# Mutating a minibinder against a mycobacterial ANTAR domain-containing protein

The target is an ANTAR domain-containing protein from Mycobacteriaceae: MTTPSRREDPSSRRMIDLATGMLMGLRGCSERDAFDDLVKAVHETGIGPAALATALVHLVGGERDGVPHQTEAALVWGHLLPARVASAAVAE

The starting design is a 90-residue minibinder: SVTVEDESGRVTIGPDPDKPRGLILRLPEGNTIKLDRVERTVVINDRETISTKNMSEDDIYFLIVLIRHRFITPELVELVEDALYDAIFN

Folding the sequences together gives this model.
Amino acid sequence: MTTPSRREDPSSRRMIDLATGMLMGLRGCSERDAFDDLVKAVHETGIGPAALATALVHLVGGERDGVPHQTEAALVWGHLLPARVASAAVAE
Amino acid sequence: SVTVEDESGRVTIGPDPDKPRGLILRLPEGNTIKLDRVERTVVINDRETISTKNMSEDDIYFLIVLIRHRFITPELVELVEDALYDAIFN
């Protein structure tokens, strides 16, 4: 994906913020602790934070195809995703 | 070298003399963040190293959020963000 501006990329900032918020809900923790969880995942995978955050957002949102690093995100955070979260996008 | 400050603190961003295309952020209470754009690392307080292998411009926001959560107030971080982007892409 090509970004139009180097100074601010709204989609990347949005993804990091969304991932942090999702981890807050999934772990029941503070924003700071959720962000530190993302930092730890970056350490463990070696994947850039924006790319890893994007993979988590798509994983939680139920997207299955064409998402880079989805397997790595699932290995790190898949245990936090109850079957109800994955099914809720379909059932609702 | 650029200095950004308000009543809560002062941040200085400048070149790392020991590293090609490196930057040093000097944060309140003596904290430092060193960006090594050749080795693709961020080193916090000379102790914690985060690998940014394949770091893109998008990962710079990650640094801003890290600084916001660990080192400075939200108000100061907006000024730091602009200065950091300018220093990286100047």

The site is mostly helical. Target residues I16, F35, V39 and P49 offer a nonpolar surface, bordered by polar side chains such as R13, D17, E31, D36 and H43. The starting binder covers it mainly with helix 1, while strand 6 meets target H43 and helix 2 reaches target R13.

All structures and binding changes here are computed predictions, not experimental observations. Each mutation is made in the best design so far, which I call the baseline.

## 1. L66W

In the model, L66W makes the binder less sticky toward the target. Binder L66, in helix 1, rests against target F35. Tryptophan can pair well with an aromatic ring, but no reliable binding pose emerges, perhaps because the indole is too bulky. Leucine stays.

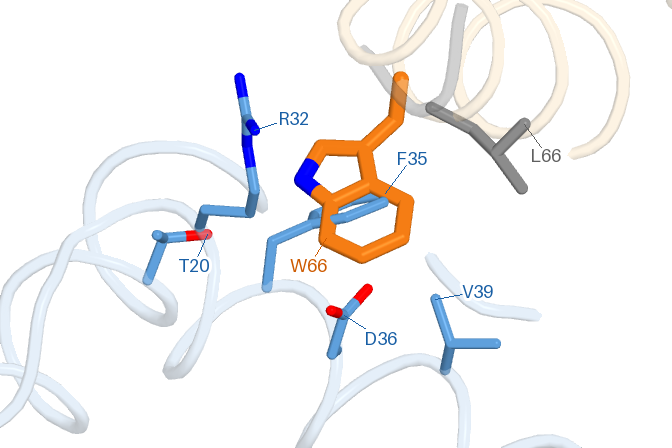
L66W overlaid on the earlier pose, with the old side chain gray, the new one orange, and target residues including F35 and V39 blue. These views use one predicted model apiece and draw its polar contacts as dashes; the text goes by what most predictions agree on, which may be fewer bonds.

## 2. D59V

Predicted binding deteriorates after D59V, so it is dropped. In binder helix 1, D59 lies against target P49 and hydrogen-bonds to the backbone of target A50. A valine side chain cannot make that bond, which may be why the complex becomes uncertain.

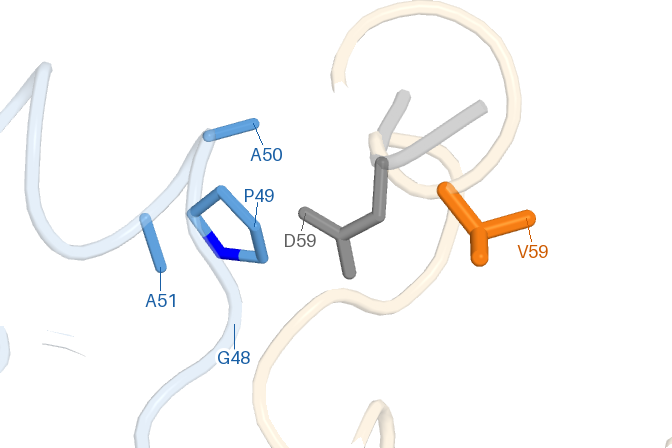
D59V overlaid on the earlier pose, near target G48, P49, A50 and A51.

## 3. R70K

Under R70K, modelled affinity goes down. Binder R70, in helix 1, forms a salt bridge with target D36. Lysine keeps the charge but gives no dependable pose, suggesting that arginine's reach or hydrogen-bonding geometry matters too. R70 is retained.

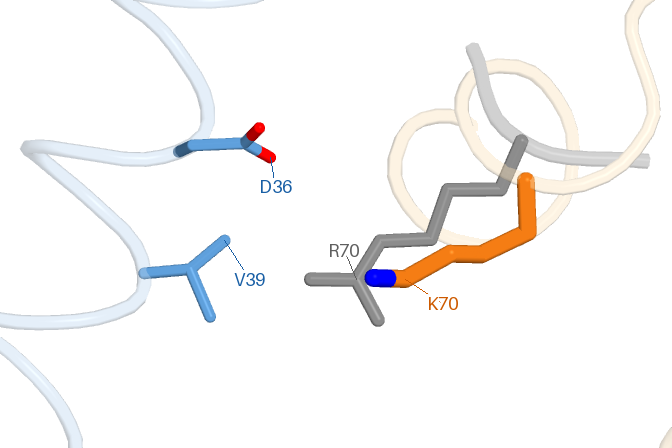
R70K beside target D36 and V39.

## 4. E48W

Set against the baseline, E48W is predicted to be the inferior binder. Binder E48, on strand 6, only grazes target V39 and H43. A large ring could in principle add packing there, but the model cannot place this design with confidence. The edge of the site may suit glutamate better, and it stays.

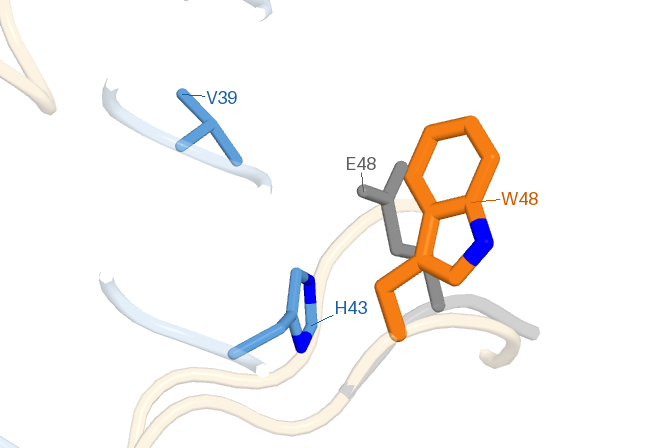
E48W overlaid on the earlier pose, near target V39 and H43.

## 5. K53T

The computed effect of K53T on binding is positive. This binder loop position is peripheral both before and after: lysine brushes target G46, and threonine brushes target G48.

The pose shifts, however, so that binder E48 now packs against target H43 and binder F62 against target L38. The gain plausibly comes from a shorter, neutral side chain letting the binder settle differently. K53T joins the baseline.

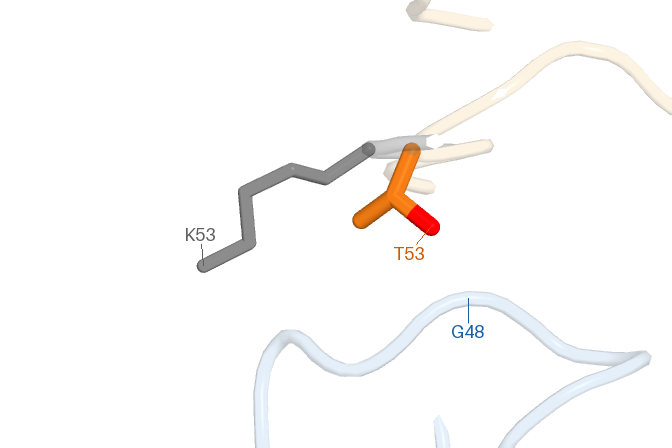
K53T with the two binders superimposed, near target G48.

## 6. L66E

L66E is predicted to leave the binder far less sticky, and is discarded. It puts a carboxylate where the helix 1 leucine covers target F35, and no clear pose results. Burying a charge is probably costly. Together with L66W, this suggests that both size and nonpolar character matter here.

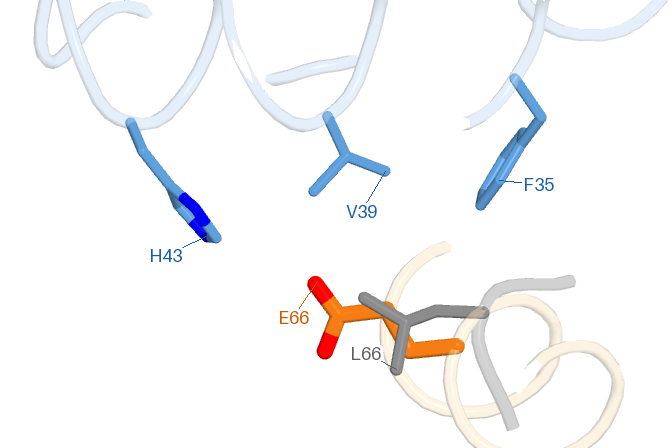
L66E with target F35, V39 and H43.

## 7. Y61D

Modelled binding weakens after Y61D. Binder Y61, in helix 1, lies across target R13, I16 and D17 and hydrogen-bonds to D17. The variant's placement is uncertain, but aspartate would give up the ring's packing and could repel target D17. Tyrosine remains.

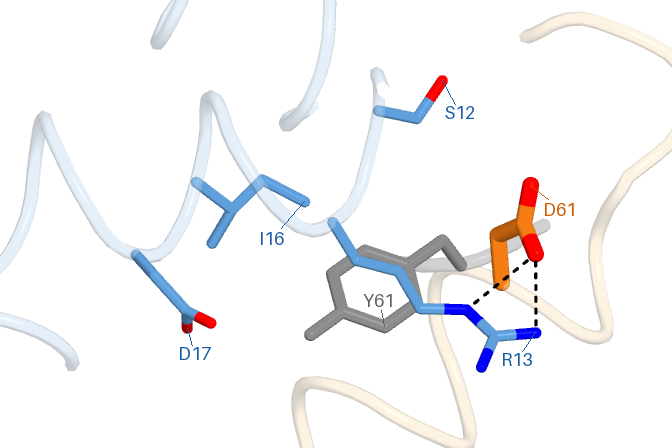
Y61D with target S12, R13, I16 and D17.

## 8. E48T

Under E48T, predicted affinity falls sharply. In the current baseline, binder E48 both hydrogen-bonds to and packs against target H43. Threonine generally suits a strand, but may be too short to keep these contacts. No trustworthy pose is found, and the baseline stands.

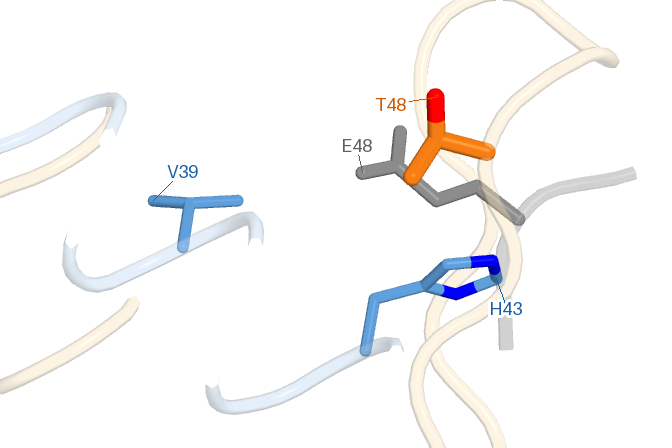
E48T beside target V39 and H43.

## 9. E48Q

Compared with the baseline, E48Q has inferior computed binding and is not kept. Glutamine has glutamate's length and could still hydrogen-bond to target H43, yet the pose is unresolved. Since tryptophan, threonine and glutamine all fare worse, the carboxylate itself may be what matters.

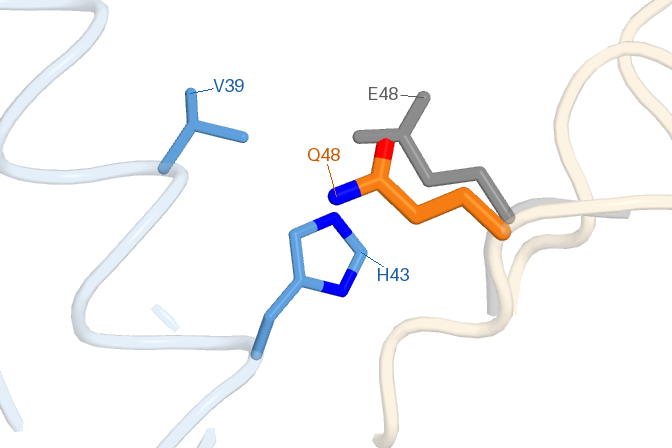
E48Q overlaid on the earlier pose, near target V39 and H43.

## 10. E75Y

E75Y has a negative effect on predicted binding. Binder E75, in helix 2, has no lasting contact with the target, and the tyrosine design has no convincing pose. The contacts do not explain this loss. Glutamate stays.

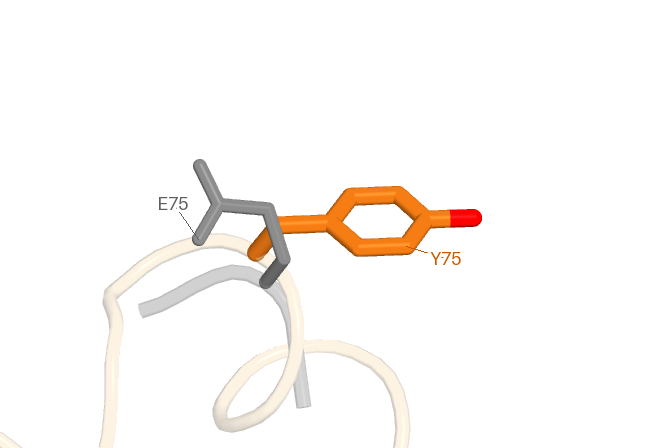
E75Y, with no target residue close enough to draw.

## 11. I50V

I50V renders the binder much less sticky in the model. Binder I50, on strand 6, leans on target P49 in this baseline. Valine is just one carbon smaller, yet the binder can no longer be placed reliably. That packing may need isoleucine's full reach, and I50 is kept.

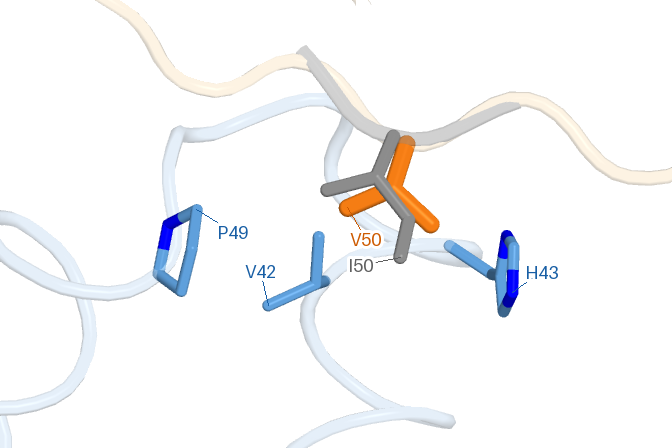
I50V overlaid on the earlier pose, near target V42, H43 and P49.

## 12. N45D

Computed binding deteriorates badly after N45D, so it is set aside. Binder N45 sits in a loop without a persistent target contact. Aspartate adds a negative charge with little change in shape, and leaves the complex ill-defined. No interface contact accounts for this.

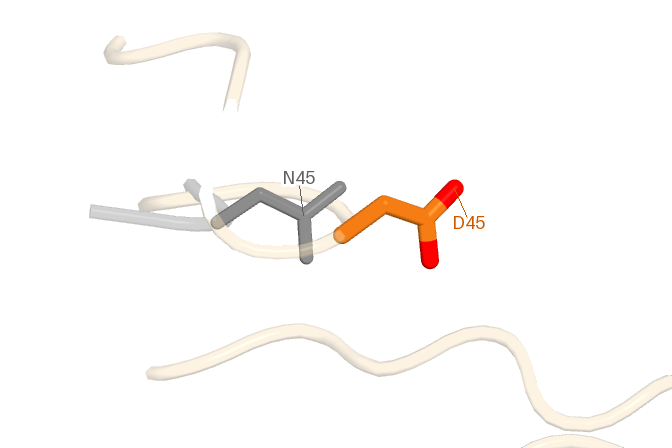
N45D, with no target residue within drawing range.

## 13. V77L

With V77L, expected affinity drops steeply. Binder V77, in helix 2, does not consistently touch the target, and the leucine design lacks a credible pose. Disturbed packing within the binder is possible, but the target contacts offer no explanation. Valine remains.

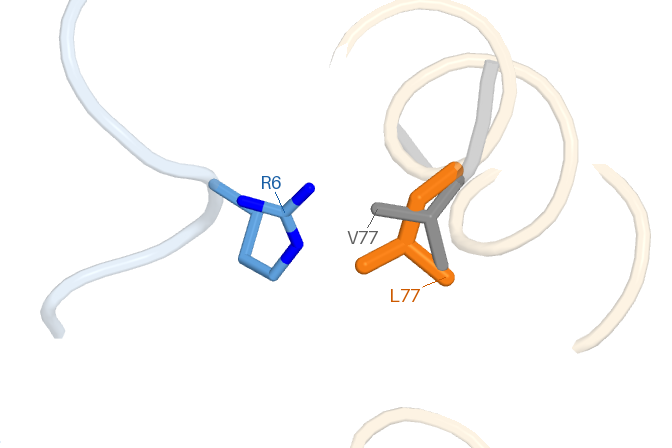
V77L overlaid on the earlier pose, with target R6.

## 14. V65N

Against the baseline, V65N comes out inferior in predicted binding. Like valine, asparagine at this helix 1 position touches target F35. The pose moves, though, and binder F62 loses its packing against target I16 and L38. A mutation can thus keep its own contact while apparently costing a neighbor. V65 stays.

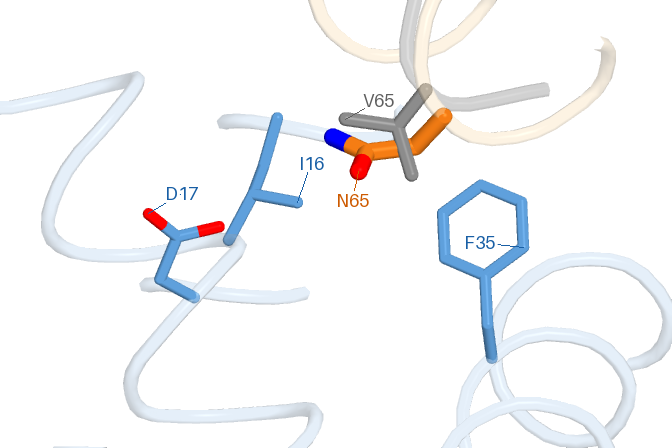
V65N with target I16, D17 and F35.

## 15. E57Q

The modelled effect of E57Q is strongly negative, and it is dropped. Binder E57, in helix 1, only skims target S12, yet the glutamine design has no secure pose. So faint a contact does not explain the loss, although the charge might matter at longer range.

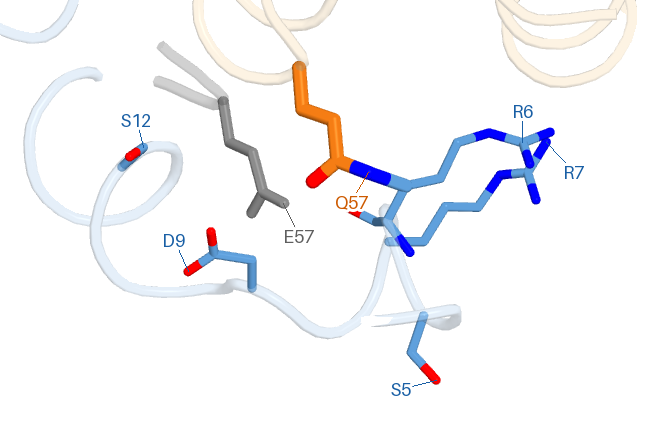
E57Q with target S5, R6, R7, D9 and S12.

## 16. E81F

E81F is expected to make the binder far less sticky. Binder E81 links helix 2 to target R13 through a salt bridge. Phenylalanine cannot supply that charge pairing, a likely reason the pose becomes doubtful. The baseline keeps E81.

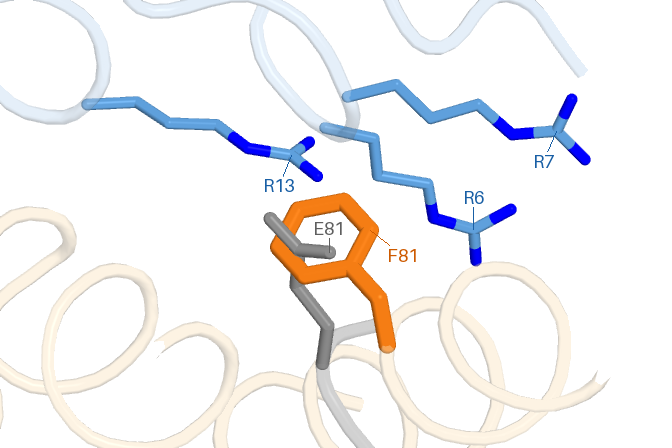
E81F with target R6, R7 and R13.

## 17. V65I

Predicted binding worsens greatly after V65I. Binder V65 sits against target F35, and although isoleucine is also nonpolar and beta-branched, it yields no reliable pose. With asparagine also worse, the position seems to need a side chain that is both small and nonpolar. Valine is retained.

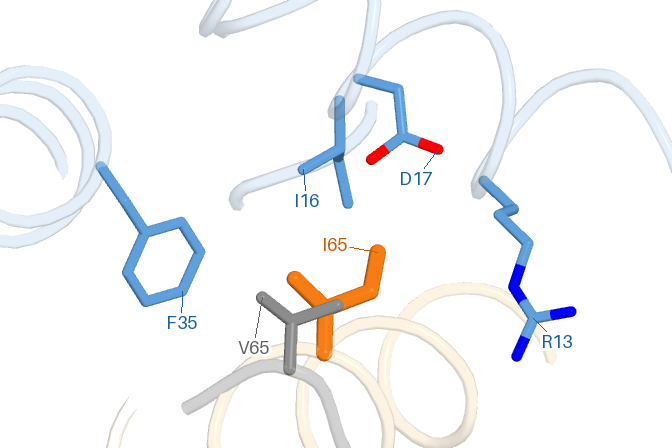
V65I with target R13, I16, D17 and F35.

## 18. R68L

Under R68L, predicted affinity goes up by a large margin. Binder R68, in helix 1, forms a salt bridge with target E31, whereas leucine has no stable target contact.

The pose shifts as well. Binder I50 gains packing against target H43, and binder M55 against target G48. There are apparent costs: binder Y61 loses its packing with target R13 and I16 and its hydrogen bond to D17, while binder D58 approaches the like charge of target D9. My inference is that the salt bridge holds the binder in a less favorable arrangement overall. R68L is carried forward.

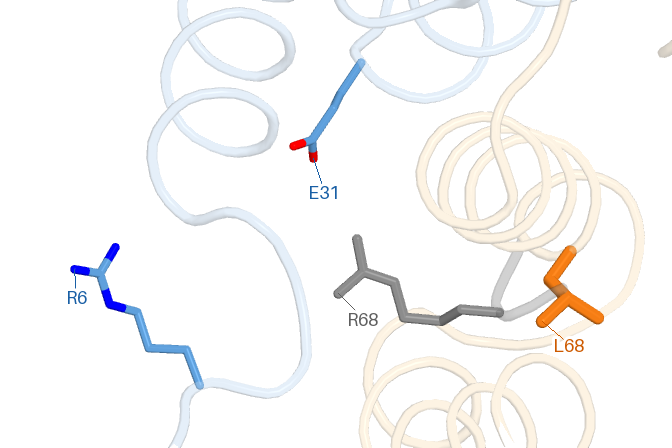
R68L with target R6 and E31.

## The resulting design

The best design combines K53T and R68L: SVTVEDESGRVTIGPDPDKPRGLILRLPEGNTIKLDRVERTVVINDRETISTTNMSEDDIYFLIVLILHRFITPELVELVEDALYDAIFN

It is predicted to bind far better than the start, and its interface is modelled with confidence.

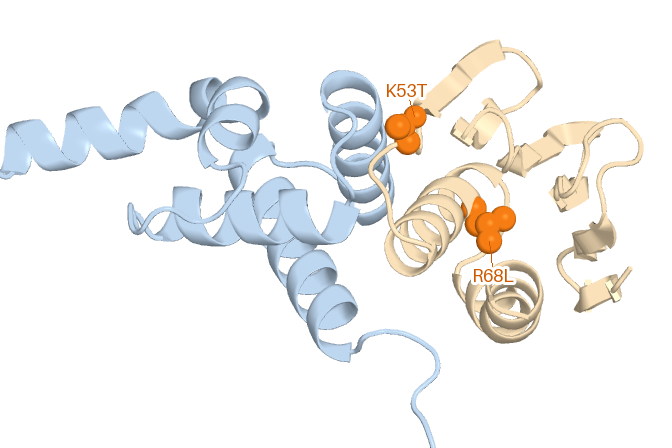
The whole final complex, with the target pale blue, the binder pale orange, and the side chains changed by K53T and R68L as orange spheres.

## What this target wants from a binder

The predictions favor a nonpolar face on binder helix 1. In the final pose, binder F62 lies across target E8, S12, R13 and I16. Binder L63, L66 and I67 together cover target F35, V39, V42 and P49, while binder H69 touches target F35 and makes a backbone hydrogen bond with R32. Of these binder positions, only 66 is probed by mutation, and it prefers leucine to a bulky or acidic residue. Valine at binder position 65 and tyrosine at 61 are also favored, though all these comparisons precede the shift that comes with R68L.

Around that face, the predictions favor binder R70 opposite target D36 and binder E81 opposite target R13. On binder strand 6, which runs past target H43, they favor glutamate at 48 and isoleucine at 50. Threonine at binder position 53 and leucine at 68 appear to help indirectly, through the pose.

The models argue against putting charge or extra bulk next to target F35, and against assuming that conservative or noncontacting mutations are harmless. They also suggest judging each salt bridge separately: the favored design keeps those to target D36 and R13 and gives up the one to E31.